# Mutating a minibinder against a TatD-like exonuclease

The target is the 3'-5' ssDNA/RNA exonuclease TatD-like from Diadema setosum.

Target sequence: MRGRILILHLRGVEDQTGVHVISRRLIQRSCPGDQRIHLHSFSGDSLQVRARTARFPHCYFGVSALVRSLPDPQRTAVREIPLDRLLLEIDAPHLAPHPGMRYNMPCFLGDVGRLVADIRGLPLAWLMAVTTANAQRLYGY

Starting binder sequence: QSFDFEEIEAEFDRAVAELNERYKNGVGPIIGILRLFLDEDGNITLILLLANDPNAPIVLIVRGLTEEQAERVLAEFLRRMREQ

All structures and changes in binding here are computed rather than measured.

## Round 1: proline 29 to glutamate

Q: Would you expect this mutation to help the binder engage the target?

A: No, it is predicted to hinder engagement. Pro29, in a binder loop, rests against target Gly3 and Ile5. Glutamate only grazes that region and the binder shifts, suggesting that proline's rigid ring helps seat the loop. The starting sequence remains the working design.

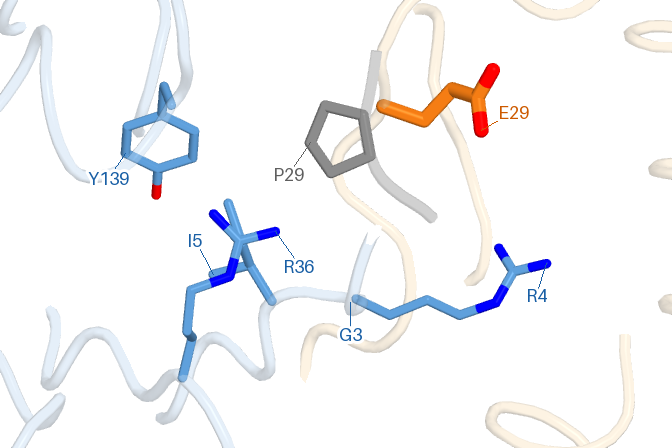
Proline 29 (gray) to glutamate (orange), with target Gly3, Arg4 and Ile5 in blue. The close-ups each come from a single predicted structure, whose polar contacts are dashed; some don't hold up in repeat predictions, and the text doesn't count them.

## Round 2: leucine 36 to asparagine

Q: Is this variant a gain, a loss or neutral for binding?

A: A large predicted loss. Leu36, in the binder's first strand, pairs its backbone with target His9 and Arg11 while its side chain meets target Ser23. The variant cannot be placed reliably, perhaps because a polar amide replaces leucine's nonpolar packing poorly.

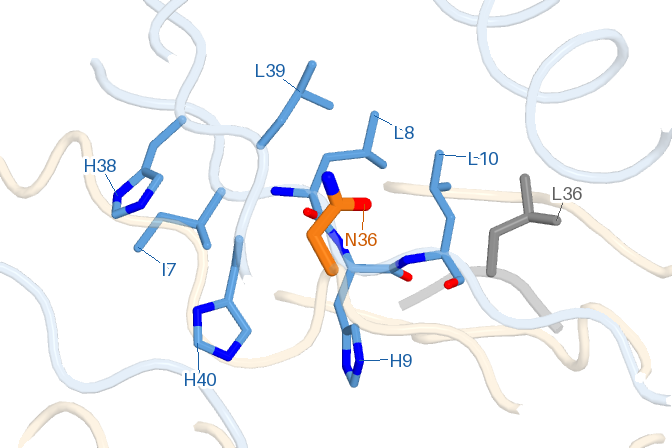
Leucine 36 to asparagine, overlaid on the earlier pose, with target Leu8, His9 and Leu10.

## Round 3: leucine 36 to isoleucine

Q: How would you summarise the consequence for binding?

A: Reduced binding is predicted. Isoleucine keeps the backbone pairing and the contact with target Ser23, and also reaches target Leu10 and Val19. Despite the added contacts, a side chain that branches next to the backbone may fit less comfortably. Leucine stays.

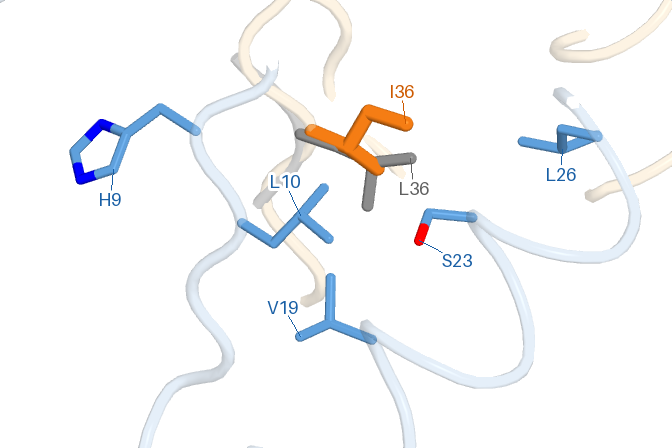
Leucine 36 to isoleucine, with target Leu10, Val19 and Ser23.

## Round 4: leucine 34 to glutamine

Q: Should this mutation help engagement?

A: No, it is expected to hinder it severely. Binder Leu34 pairs its backbone with target Ile7 and His9 and lies against target Leu8. Glutamine leaves no dependable binding arrangement, plausibly because it brings a polar group into a greasy contact.

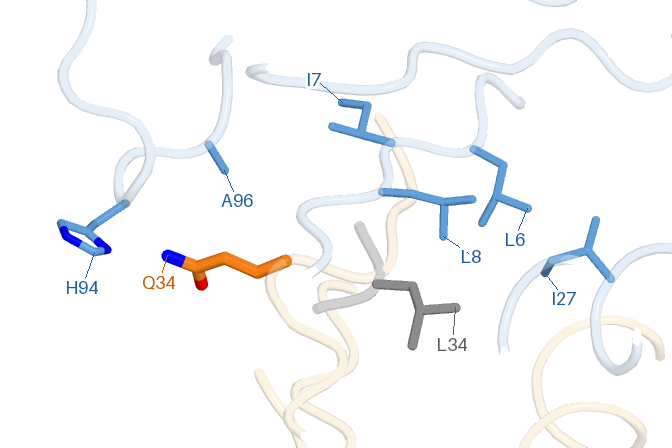
Leucine 34 to glutamine, with target Leu6, Ile7, Leu8 and Ile27.

## Round 5: arginine 72 to alanine

Q: Would you label this variant a gain, a loss or neutral?

A: A large computed loss. Neither residue at this position in the binder's second helix touches the target steadily. Contacts with target Arg2, Leu95 and Met101 disappear elsewhere, but they do not clearly explain so large an effect.

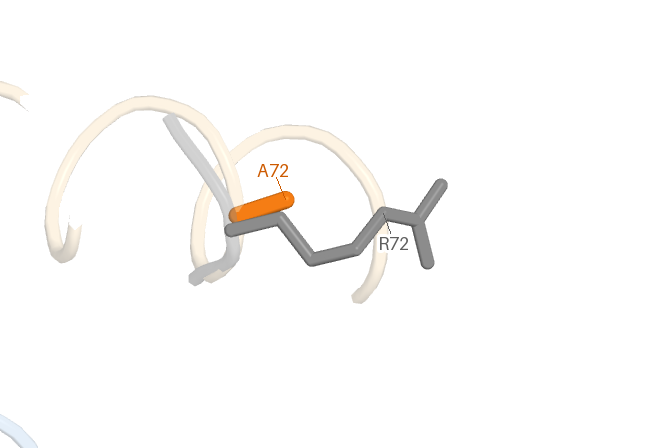
Arginine 72 to alanine, with no target residue near enough to draw.

## Round 6: proline 29 to tryptophan

Q: What happens to binding?

A: It is predicted to weaken. Tryptophan gives up proline's packing against target Gly3 and Ile5 and merely brushes target Arg4. Binder Phe37 and Arg82 gain contacts elsewhere, yet the bulky ring, like glutamate, seems a poor substitute for compact proline.

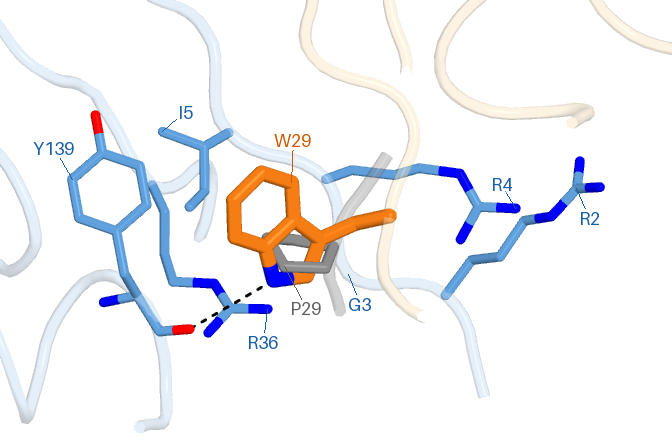
Proline 29 to tryptophan, with target Gly3, Arg4 and Ile5.

## Round 7: methionine 81 to threonine

Q: Would you expect better engagement from this mutation?

A: No, far poorer engagement is predicted. Binder Met81, late in the second helix, hydrogen-bonds through its backbone to target Arg4. With threonine, the binder's placement becomes uncertain. A backbone contact does not explain this, though threonine's low preference for helices might.

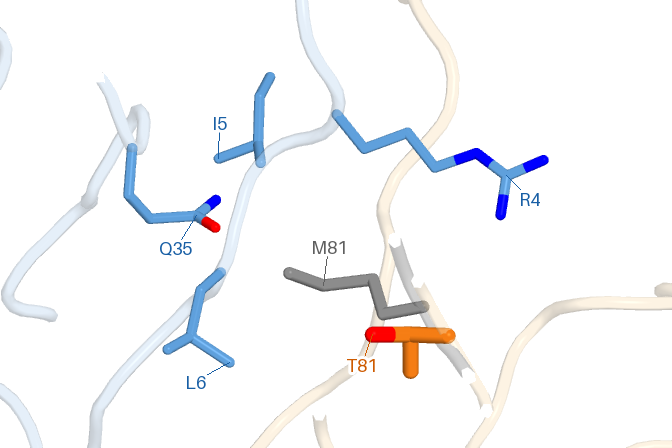
Methionine 81 to threonine, with target Arg4, Ile5 and Leu6.

## Round 8: leucine 74 to glutamine

Q: Gain, loss or neutral for binding?

A: A large modelled loss. Leu74, on the binder's second helix, meets Leu26 on a target helix. Glutamine yields no trustworthy complex, which suggests that this junction between helices needs a nonpolar side chain.

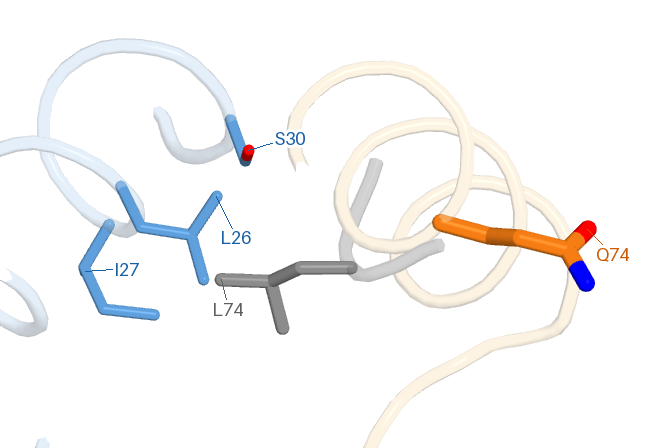
Leucine 74 to glutamine, with target Leu26, Ile27 and Ser30.

## Round 9: glutamate 18 to aspartate, arginine 35 to valine, leucine 74 to arginine, phenylalanine 77 to tyrosine

Q: What do these mutations together mean for binding?

A: Greatly reduced binding is predicted. In the working design, Glu18 touches target Met101, Arg35 meets target His9 and Leu95, Leu74 meets target Leu26, and Phe77 grazes target Leu6. The variant has no reliable placement. A charge at position 74 is a plausible cause, given glutamine's result there, but no mutation is isolated.

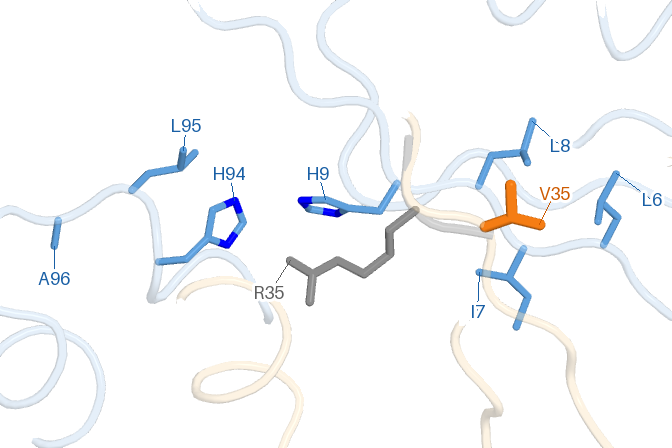
Arginine 35 to valine, with target His9, His94 and Leu95.

## Round 10: isoleucine 30 to leucine

Q: Is this mutation likely to help the binder engage?

A: No, the prediction is weaker engagement. Binder Ile30, just before the first strand, touches target Arg2 and Arg4 and pairs its backbone with target Gly3 and Ile5. Leucine retains only the Arg4 contact, so the altered branching may change how the loop lies.

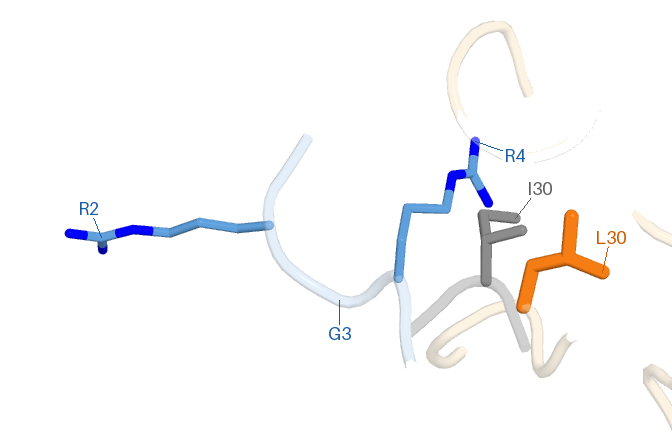
Isoleucine 30 to leucine, with target Arg2, Gly3 and Arg4.

## Round 11: glutamate 7 to histidine, glutamate 18 to alanine, leucine 36 to alanine, phenylalanine 37 to leucine

Q: Is this combination a gain, a loss or neutral?

A: A large predicted loss, with no convincing complex. Beforehand, Glu7 and Glu18 in the binder's first helix graze target His94 and touch target Met101, respectively, while binder Leu36 and Phe37 meet target Ser23 and Arg11. Shrinking the sensitive Leu36 could leave a cavity, although the other mutations may contribute.

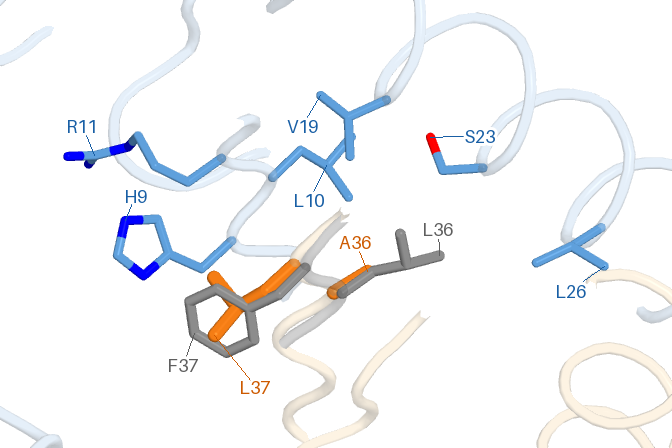
Leucine 36 to alanine and phenylalanine 37 to leucine, with target Arg11, Val19 and Ser23.

## Round 12: arginine 35 to tyrosine

Q: How would you sum up the effect on binding?

A: Enhanced binding is predicted, and this becomes the working design. Arg35, on the binder's first strand, hydrogen-bonds to target His9 and touches target Leu95. Tyrosine instead lies against target His9 and Arg11, where a neutral ring may suit better than another positive charge. Binder Phe37 also reaches target Val13.

The contacts with target Arg2, Leu95 and Met101 lost in round 5 vanish here too, so they appear dispensable.

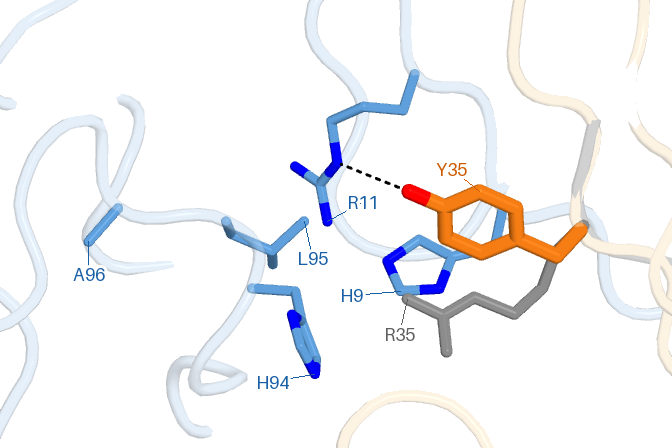
Arginine 35 to tyrosine, with target His9, Arg11 and Leu95.

## Round 13: isoleucine 30 to phenylalanine, isoleucine 33 to asparagine, alanine 75 to lysine, leucine 78 to isoleucine

Q: Would you expect this combination to help engagement?

A: Yes, it is predicted to help, and all these mutations join the working design. On the binder's strand, Asn33 keeps the contact with target Ile7 and adds a hydrogen bond to target His9. On its helix, Lys75 rests against target Ser30, which alanine only grazed, while Ile78 keeps target Leu6 and Cys31 but leaves Ser30.

Binder Phe30 touches target Arg4 without isoleucine's backbone pairing. The whole binder shifts, and its Pro29 leaves target Gly3 and Ile5. No single mutation can take the credit.

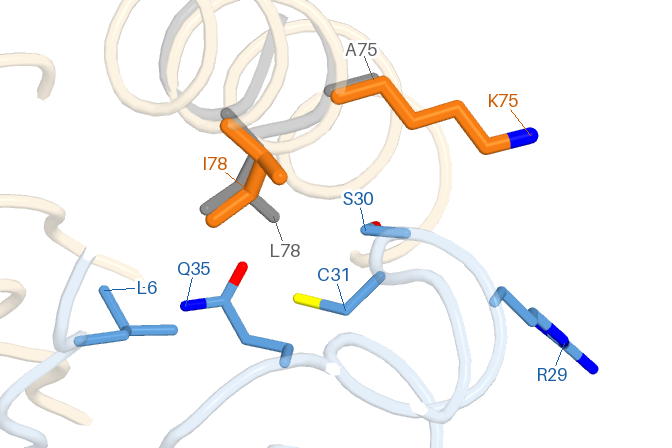
Leucine 78 to isoleucine and alanine 75 to lysine, with target Leu6, Ser30 and Cys31.

## Round 14: leucine 36 to tyrosine

Q: Does this variant count as a gain, a loss or neutral?

A: A large computed loss. Tyrosine preserves the backbone pairing and reaches beyond target Ser23 to Leu10, Val19 and Leu26, but its ring may crowd the space. Alongside asparagine and isoleucine, it suggests a site that favors leucine's particular shape as well as its nonpolar character.

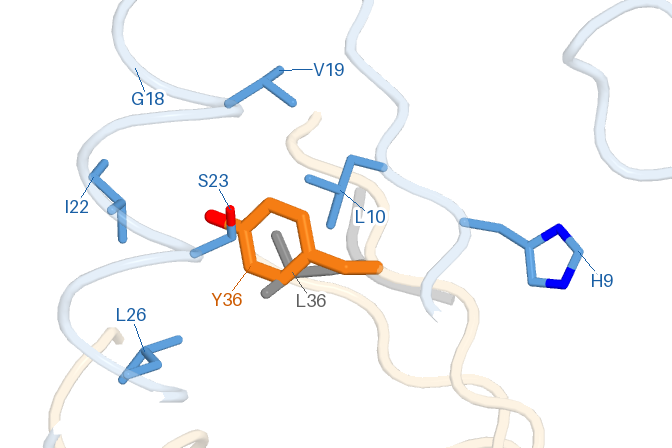
Leucine 36 to tyrosine, with target Leu10, Val19, Ser23 and Leu26.

## Round 15: phenylalanine 37 to tryptophan, asparagine 52 to leucine, methionine 81 to glutamine, glutamine 84 to tyrosine

Q: What is the combined consequence for binding?

A: Reduced binding is predicted, so the working design stands. Binder Trp37 still meets target Arg11, position 52 still lacks a steady contact, and Tyr84 keeps the backbone bond to target Arg4. Binder Gln81 gains hydrogen bonds to target Arg4 and Ile5 but loses methionine's packing against target Leu6. That trade may be unfavorable, though its effect is not isolated.

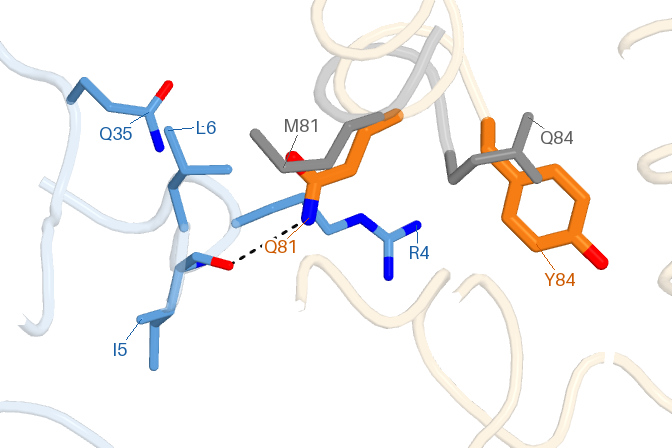
Methionine 81 to glutamine and glutamine 84 to tyrosine, with target Arg4, Ile5 and Leu6.

## Round 16: glycine 32 to alanine

Q: Should this mutation help the binder engage the target?

A: Yes, it is expected to help, and it is kept. Both residues pair their backbone with target Ile5 and Ile7. Elsewhere, binder Pro29 and Leu50 gain contacts with target Arg4, while binder Met81 leaves target Leu6 and binder Gln84 loses its bond to Arg4. These exchanges offer no clear explanation, but alanine may steady the strand by limiting its flexibility.

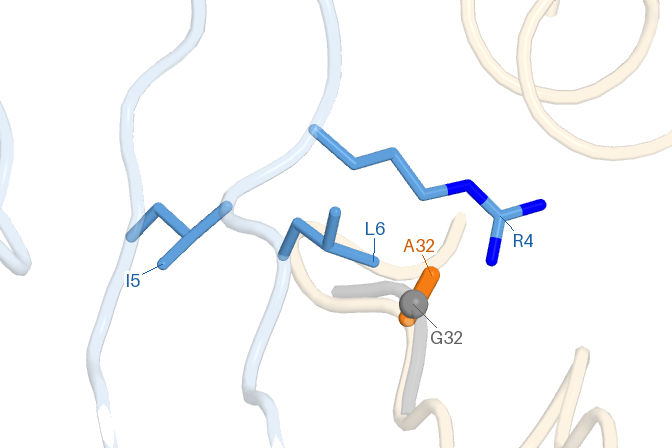
Glycine 32 to alanine, with target Arg4, Ile5 and Leu6.

## The resulting design

The best design comes from round 16 and is predicted to bind far better than the start. It carries isoleucine 30 to phenylalanine, glycine 32 to alanine, isoleucine 33 to asparagine, arginine 35 to tyrosine, alanine 75 to lysine and leucine 78 to isoleucine.

Final binder sequence: QSFDFEEIEAEFDRAVAELNERYKNGVGPFIANLYLFLDEDGNITLILLLANDPNAPIVLIVRGLTEEQAERVLKEFIRRMREQ

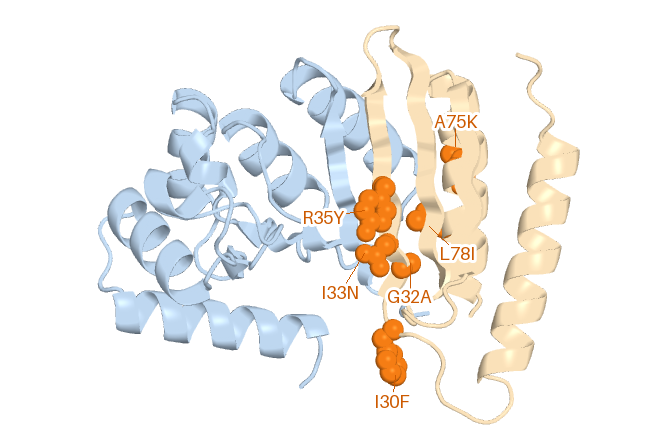
The final complex, with the target pale blue, the binder pale orange and the mutated side chains as orange spheres.

## What this target wants from a binder

The predictions favor backbone pairing from binder positions 30 to 38 along target Ile5 to Val13. Binder leucines 34, 36 and 38 supply packing against target Leu8, Ser23 and the Val19 region, respectively. Alanine is preferred to glycine at binder position 32, and tyrosine to arginine at 35. Binder Asn33 offers target His9 a hydrogen bond, although it is tested only in combination.

The binder's second helix completes the modelled interface. Its nonpolar Leu74 and Ile78 cover target Leu26, Leu6 and Cys31, and its Met81 meets target Arg4. Binder Glu67, Glu71 and Arg82 form salt bridges with target Arg25, Arg29 and Asp34, respectively.

The predictions disfavor polar residues at binder positions 34 and 74, and every tested replacement of Pro29, Leu36, Arg72 or Met81. Extra contacts alone are a poor guide, since at position 36 they accompany weaker predicted binding.